# Shaping a minibinder against a GCN5 acetyltransferase

The binder covers a surface made mostly of strands near the C-terminus of the N-acetyltransferase GCN5 from Desulfitobacteriaceae, where nonpolar side chains mix with charged and polar ones. It is a 69-residue minibinder that meets this surface with its own strands. All structures and binding effects described here are computed predictions, and none is a measurement.

Target sequence: MSNIRRALPEEAVLLTEIAFRSKAHWGYDLSFMEQCRNDLTIFSDNITNNLVFVIEADGDIVGFYELRGKVPEANLYWLFMDPKVIGCGYGKRLWLHAAEISKGLGFEYMLIKSDPYAEGFYLRMGAKRIGKLPSTAIQGLMLPLLCYQLLVKG

Starting binder: EIELDDDFQRQIGPYTLSVVVAPIRGGYRALFFLLSEKGRTVDPRTFPSLEEVRAAVKAFVRKIEEKLQ

Structure prediction before any mutation:
Amino acid sequence: MSNIRRALPEEAVLLTEIAFRSKAHWGYDLSFMEQCRNDLTIFSDNITNNLVFVIEADGDIVGFYELRGKVPEANLYWLFMDPKVIGCGYGKRLWLHAAEISKGLGFEYMLIKSDPYAEGFYLRMGAKRIGKLPSTAIQGLMLPLLCYQLLVKG
Amino acid sequence: EIELDDDFQRQIGPYTLSVVVAPIRGGYRALFFLLSEKGRTVDPRTFPSLEEVRAAVKAFVRKIEEKLQ
Repeated sequence: MSNIRRALPEEAVLLTEIAFRSKAHWGYDLSFMEQCRNDLTIFSDNITNNLVFVIEADGDIVGFYELRGKVPEANLYWLFMDPKVIGCGYGKRLWLHAAEISKGLGFEYMLIKSDPYAEGFYLRMGAKRIGKLPSTAIQGLMLPLLCYQLLVKG
Repeated sequence: EIELDDDFQRQIGPYTLSVVVAPIRGGYRALFFLLSEKGRTVDPRTFPSLEEVRAAVKAFVRKIEEKLQ
């Protein structure tokens, strides 16, 4: 049984651990992971002040996302899955939930600055690559920028 | 180079022009993203047909190319 709900501020450390495991799963070395540490740290203020949602499976948090932005542009800031549930469909469920929340708030499109290893997932969800932007964590690294239109028929 | 059925992407000097298109009631919604090192802009536009989207893309490309001369 799975459920999607707002994150609680006291879950910040757990979400940070999930983000770190998710990123490390792609095979990045320790040096790269240490450079990302600040960007992968979730604080209770993030949860309190922003739209952070978790997905639970059998009582365990197994993924989360953070939605930011101002109408008409939503920014899917994070979407991380615990590696133990990769391929089980929970990522798609979180994605669909983020899209529904964004539509309900009046956003017209979502932007995603994606890890290169995650781009394929977003493309399968219907997002389209519109370019690249520099990483905030890794100097010289350019990340895919993707767009998903929310104002479409069907 | 991408297929130009309803989406378009091209590097023009320091700019990346990306146009993403989706059907809406009565036509098409096209988002014209212009990306550079200095930032990005987006121009959301609505058109009654894909033919008009393609014409707008060509005109946009021409404007950028003229600015770079």

Each step makes substitutions in the baseline, the best binder so far, and is compared with it.

## Step 1. What happens with tyrosine in place of Phe8 and alanine in place of Ser18?

Binder Phe8 has no steady contact with the target, while Ser18 rests against target Ile130 and hydrogen-bonds to its backbone. Predicted binding is about the same, and the baseline stays. Ala18 still touches Ile130 without the hydrogen bond, Tyr8 makes no lasting contact, and binder Val20 stops packing against target Gln149. That hydrogen bond seems dispensable in this setting.

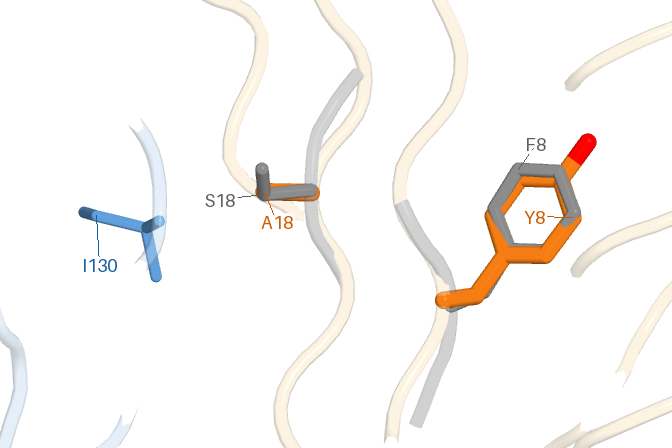
Alanine in place of Ser18 and tyrosine in place of Phe8, with old side chains gray, new ones orange and target Ile130 blue. Each close-up shows one of several predicted models, with close polar atoms joined by dashes; only those that persist from model to model count as bonds in the text.

## Step 2. What about glutamate in place of Gln9, tyrosine in place of Arg10 and alanine in place of Val61?

Only Gln9 reaches the target, grazing its Arg129 and Ile130. The calculation disfavors the set, which is dropped. Glu9 brushes Arg129 alone, and the other two positions remain out of contact. So small a change hardly explains the result, though a shorter side chain at position 61 might loosen the binder's own packing.

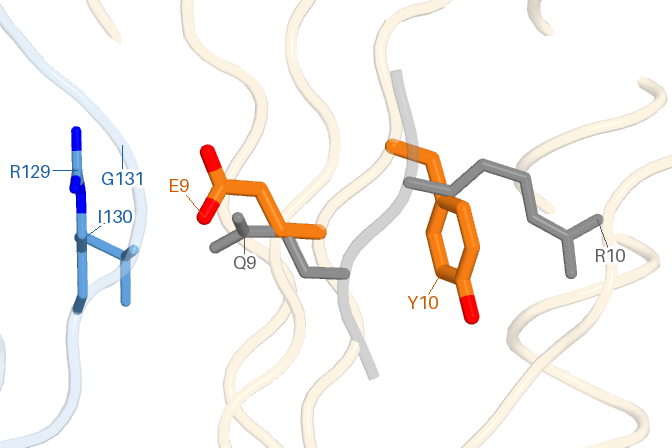
Glutamate in place of Gln9 and tyrosine in place of Arg10, with target Arg129, Ile130 and Gly131.

## Step 3. How does the binder fare with lysine in place of Val21, serine in place of Ile24 and glutamate in place of Leu35?

Val21 lightly touches target Lys128 and Gln149, Ile24 skims target Leu151 through Lys153, and Leu35 lies against target Gly131. This variant is strongly disfavored and is discarded. It cannot be placed reliably on the target, so its contacts are unknown. Making three nonpolar positions polar or charged may disturb the fold, the interface or both.

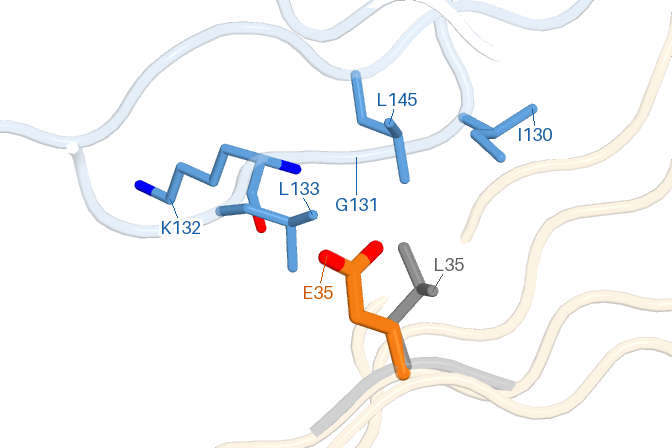
Glutamate in place of Leu35, laid onto the baseline's pose, with target Ile130 through Leu133 and Leu145.

## Step 4. What follows from tyrosine in place of Val20 and tryptophan in place of Pro23?

In the binder's second strand, Val20 contacts target Lys128 and Gln149, and Pro23 contacts target Lys153. Their backbones hydrogen-bond to Gln149 and Lys153, respectively. The variant is predicted to bind much more weakly, so the baseline stands. No trustworthy bound arrangement emerges. Bulky rings may keep this strand from approaching closely enough for those hydrogen bonds.

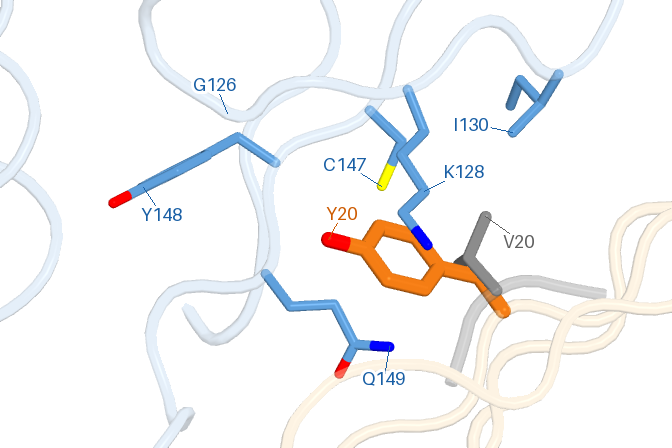
Tyrosine in place of Val20, with target residues including Lys128, Ile130, Cys147 and Gln149.

## Step 5. What comes of serine in place of Asp7 and leucine in place of Gln9?

In the first strand, Asp7 forms a salt bridge with target Lys128, while Gln9 only grazes target Arg129 and Ile130. This design is predicted to bind more tightly and becomes the baseline. Leu9 settles against Ile130, plausibly burying nonpolar surface that glutamine covers poorly. Ser7 stays against Lys128, and binder Asp6 takes over the salt bridge, so the lysine keeps an acidic partner. Either substitution or both could supply the gain.

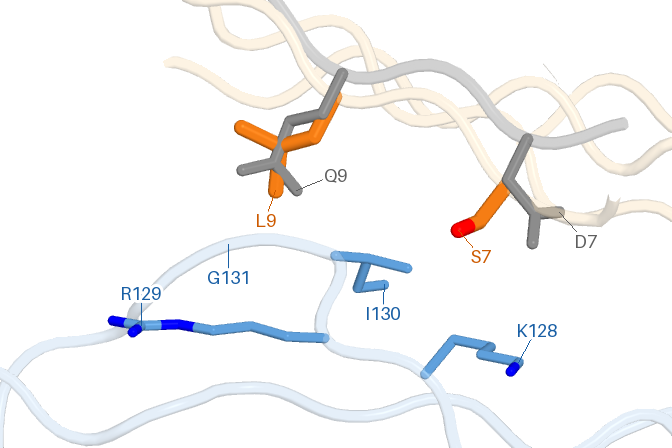
Leucine in place of Gln9 and serine in place of Asp7, with target Lys128 through Gly131.

## Step 6. What is the effect of phenylalanine in place of Leu9 and valine in place of Phe33?

Leu9 touches target Ile130, and Phe33, in the third strand, spans target Tyr109, Leu111, Ile130 and Cys147. The calculation strongly disfavors the pair, and neither is kept. Val33 reaches only Ile130, Phe9 finds no steady contact, and binder Ser7 leaves target Lys128, although binder Leu35 gains target Gly131. Valine is probably too short to cover the nonpolar patch, and the loss at position 9 may add to the cost.

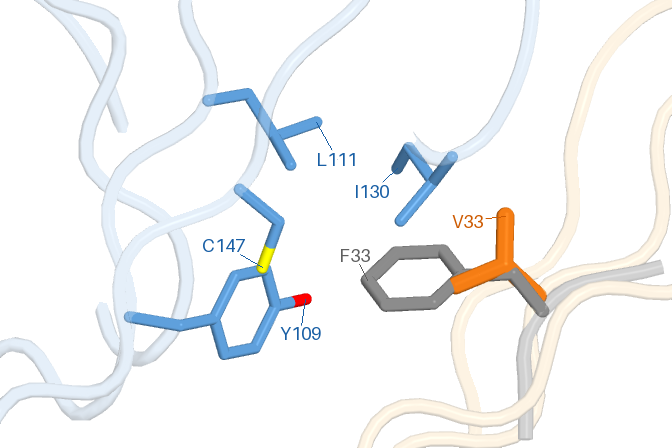
Valine in place of Phe33, with target Tyr109, Leu111, Ile130 and Cys147.

## Step 7. What changes with lysine in place of Leu9 and alanine in place of Ser18?

Both old residues lie against target Ile130, and Ser18 also hydrogen-bonds to its backbone. Much weaker binding is predicted, leaving the baseline unchanged. Both new residues still touch Ile130, and Lys9 hydrogen-bonds to the backbone of target Arg129. However, the serine's bond is gone, and binder Ser7 and Ala22 lose target Lys128 and Val152, respectively. Since Ala18 appears tolerated in step 1, a charge beside nonpolar Ile130 is the likelier cause, though it is not tested alone.

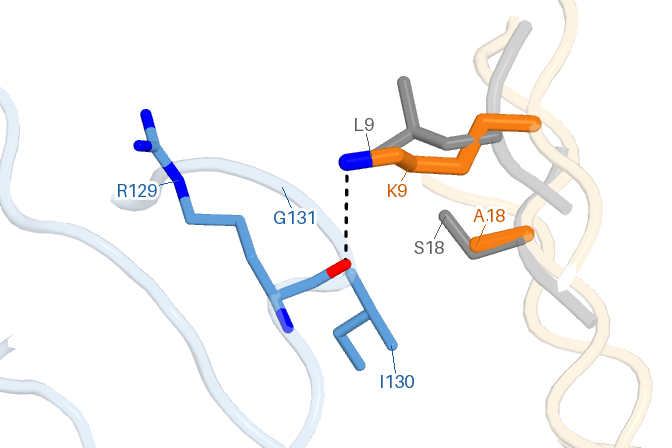
Lysine in place of Leu9 and alanine in place of Ser18, with target Arg129, Ile130 and Gly131.

## Step 8. What about glutamate in place of Gln11 and lysine in place of Phe60?

Neither Gln11, in the first strand, nor Phe60, in the helix, holds a contact with the target. The pair is favored by the calculation and joins the baseline. The new residues also stay clear of the target, and binder Ala22 loses target Val152. The contacts do not explain this gain.

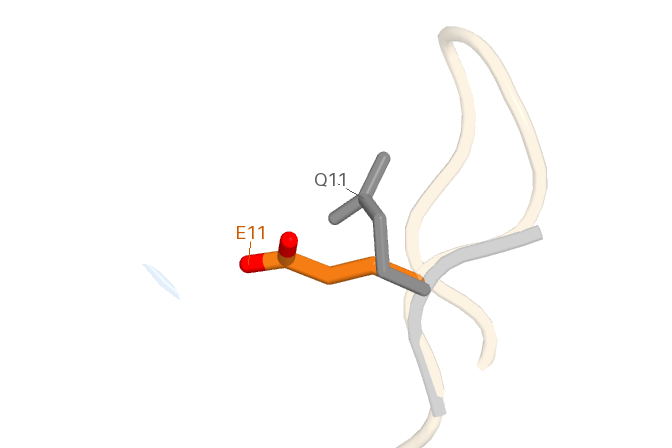
Glutamate in place of Gln11, with no target residue near enough to draw.

## Step 9. What happens with leucine in place of each of Arg29, Phe33 and Arg40?

Arg29 forms a salt bridge with target Glu108, Arg40 pairs with target Glu73 while touching Leu111, and Phe33 covers the nonpolar patch. The variant is predicted to bind far more weakly and is set aside. Leu29 merely brushes target Gln149, and Leu33 holds only target Ile130. Leu40 meets target Leu111 and Ile130, and binder Leu35 gains target Leu133. These nonpolar contacts apparently cannot replace the ring and the charge pairs.

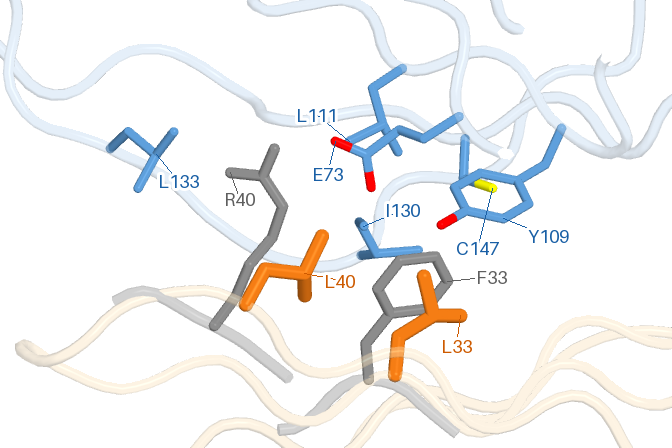
Leucine in place of Phe33 and Arg40, with target Glu73, Tyr109, Leu111, Ile130, Leu133 and Cys147.

## Step 10. How does the design fare with aspartate in place of Ser7 and glutamine in place of Leu9?

Ser7 touches target Lys128, and Leu9 now lies against target Arg129 and Ile130. Restoring these starting residues is strongly disfavored, so the baseline holds. Asp7 reclaims the Lys128 salt bridge from binder Asp6, while Gln9 makes only glancing contact. Binder Val20 slips off Lys128, and Leu35 gains target Gly131. With the charge pair simply relocated, looser packing is a likely cause.

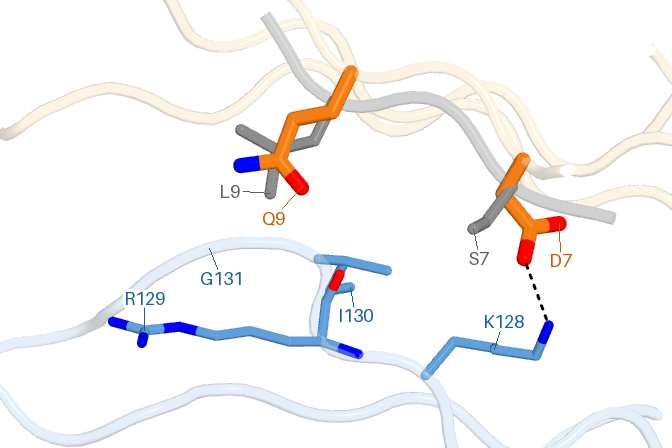
Glutamine in place of Leu9 and aspartate in place of Ser7, with target Lys128 through Gly131.

## Step 11. What if lysine in place of Arg45 accompanies aspartate in place of Ser7 and glutamine in place of Leu9?

Arg45, in the fourth strand, has no steady target partner, while Ser7 and Leu9 cover target Lys128 through Ile130. The prediction is much weaker binding, and nothing is carried forward. Lys45 stays out of contact, Asp7 again takes the salt bridge from binder Asp6, and Gln9 only skims the surface. Binder Arg29 gains a hydrogen bond to the backbone of target Glu108, apparently too little to offset the substitutions shared with step 10.

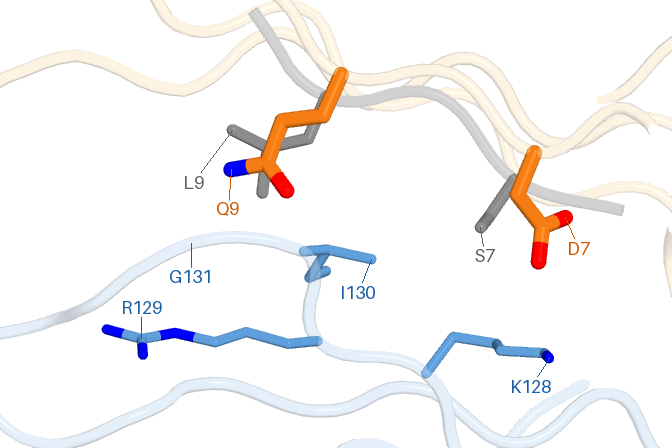
Aspartate in place of Ser7 and glutamine in place of Leu9, beside target Lys128, Arg129, Ile130 and Gly131.

## Step 12. What follows from valine in place of Thr46, aspartate in place of Glu51 and isoleucine in place of Val53?

Thr46 sits in the fourth strand and the others in the helix, all without lasting target contact. The calculation favors this variant, making it the baseline. None of the new residues engages the target, so contacts offer no explanation. Subtly better packing within the binder is one possibility.

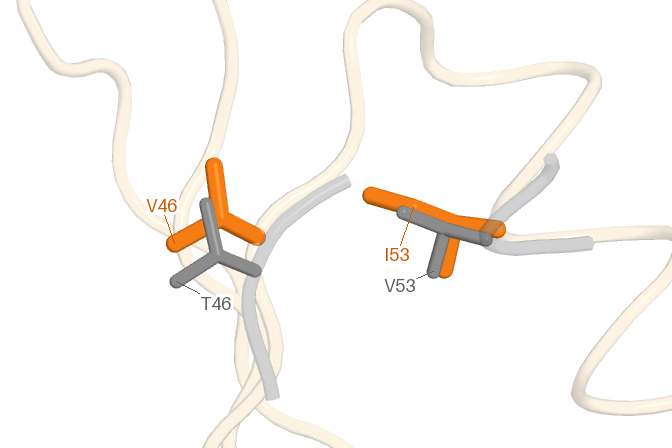
Valine in place of Thr46 and isoleucine in place of Val53, with no target residue close enough to show.

## Step 13. What comes of tyrosine in place of Phe33 and alanine in place of Arg40?

Phe33 spans the nonpolar patch, and Arg40 contacts target Glu73 and Leu111. The pair is strongly disfavored and is not kept. Tyr33 retains target Leu111 and Ile130 but loses Tyr109 and Cys147, while Ala40 touches target Leu133 and cannot form a salt bridge. Binder Asp6, Ser7 and Leu9 also lose some packing, though Leu35 gains some. The added hydroxyl may shift the ring, but the missing charge could matter as much.

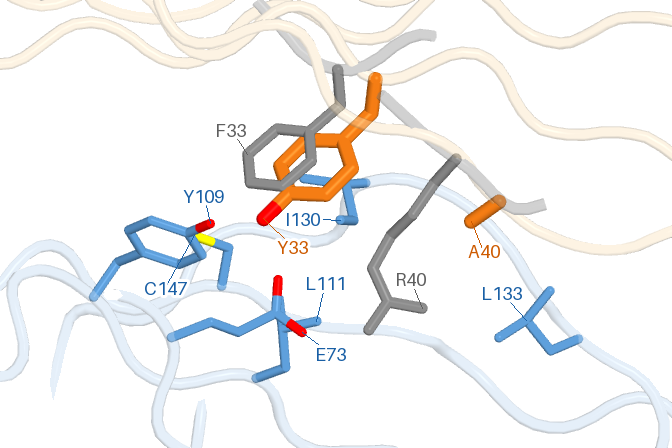
Tyrosine in place of Phe33 and alanine in place of Arg40, with target Glu73, Tyr109, Leu111, Ile130, Leu133 and Cys147.

## Step 14. What is the effect of glutamine in place of Ala22 and leucine in place of Phe33?

Ala22 rests against target Gln149 and Leu151, and Phe33 against target Tyr109, Leu111, Ile130 and Cys147. This design is predicted to bind much more weakly and is dropped. Gln22 keeps alanine's partners, whereas Leu33 reaches only Ile130. That points toward position 33, where leucine is nonpolar but lacks the ring's broad face.

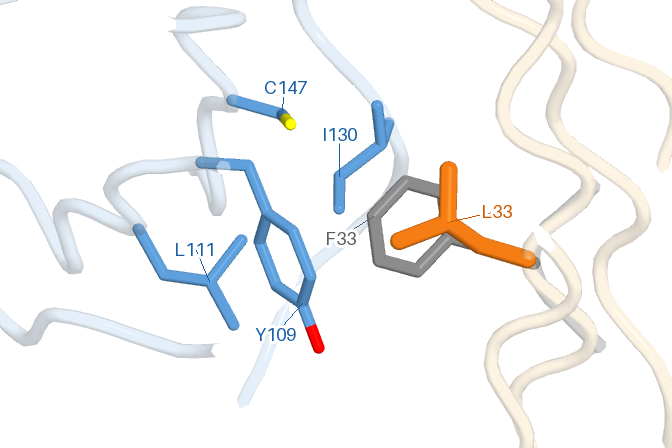
Leucine in place of Phe33, with target Tyr109, Leu111, Ile130 and Cys147.

## Step 15. What about serine in place of Arg29, lysine in place of Phe33 and leucine in place of Arg40?

Arg29 pairs with target Glu108, touches Leu151 and hydrogen-bonds through its backbone to Gln149. Phe33 covers the nonpolar patch, and Arg40 meets target Glu73 and Leu111. The calculation strongly disfavors the set, and the baseline remains. The variant's position on the target is uncertain. Removing both arginines while putting a charge over nonpolar surface probably undermines the whole site.

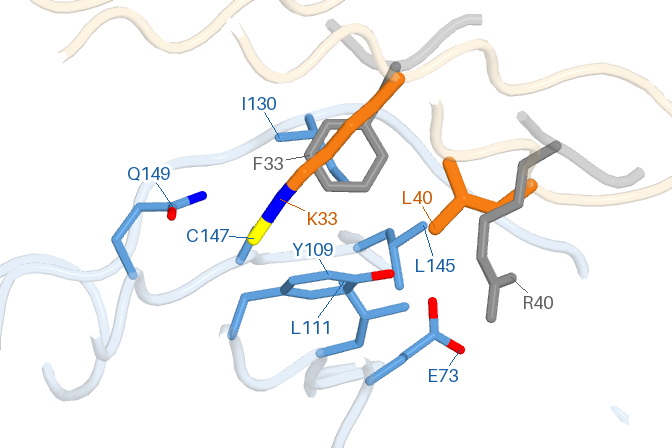
Lysine in place of Phe33 and leucine in place of Arg40, with target residues including Glu73, Tyr109, Leu111 and Ile130.

## Step 16. On this baseline, what happens with aspartate in place of Ser7 and glutamine in place of Leu9?

Ser7 still touches target Lys128, and Leu9 target Arg129 and Ile130. Far weaker binding is predicted, so the pair is rejected. Gln9 trades leucine's packing for a hydrogen bond to the Arg129 backbone. Asp7 touches Lys128 without a salt bridge, and binder Asp6 and Val20 both lose that lysine. The new bond seems poor compensation.

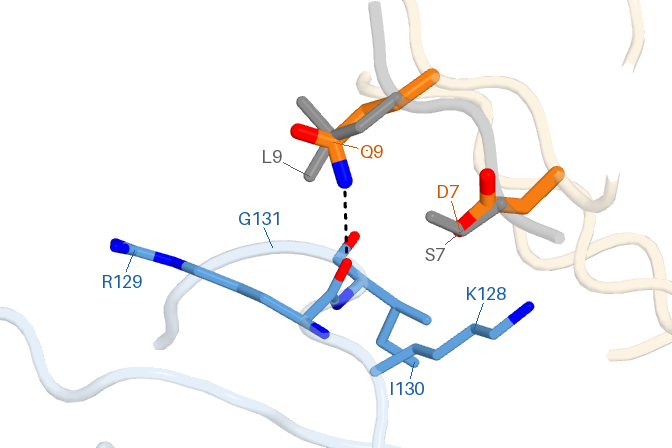
Glutamine in place of Leu9 and aspartate in place of Ser7, near target Lys128 through Gly131.

## Which design comes out best?

The design from step 12, which also carries the substitutions of steps 5 and 8, is predicted to bind much more tightly than the start.

Final binder: EIELDDSFLREIGPYTLSVVVAPIRGGYRALFFLLSEKGRTVDPRVFPSLDEIRAAVKAKVRKIEEKLQ

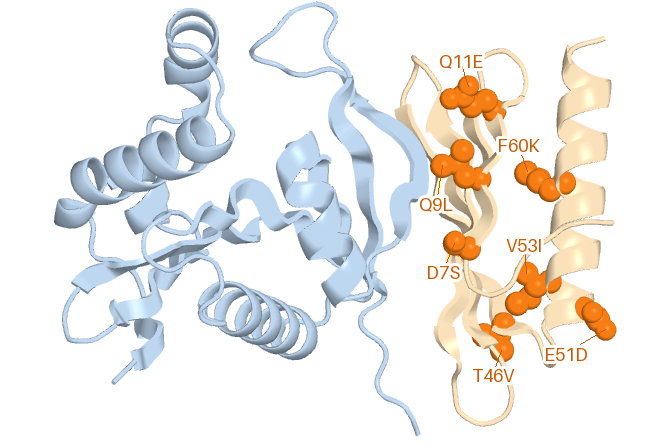
The final complex, with the target pale blue, the binder pale orange and side chains that differ from the start as orange spheres.

## What does this target want from a binder?

The predictions favor phenylalanine at binder position 33, covering target Tyr109, Leu111, Ile130 and Cys147, with nonpolar binder Leu31 and Val42 also against Tyr109. Around this patch, the favored designs pair binder Arg29 with target Glu108, and binder Arg40 with target Glu73. They combine a small serine at position 7 with leucine at 9, which covers target Ile130, while binder Asp6 pairs with target Lys128. Compact Ser18, Val20 and Ala22 line the binder's second strand.

The calculation disfavors every variant with a smaller, hydroxyl-bearing or charged residue at position 33, although each has other substitutions too. It likewise argues against combinations that remove the interface arginines, replace Leu9 with a polar or aromatic residue, or put large rings at positions 20 and 23. Positions away from the interface can bring predicted gains, provided the nonpolar cover and its surrounding charge pairs stay in place.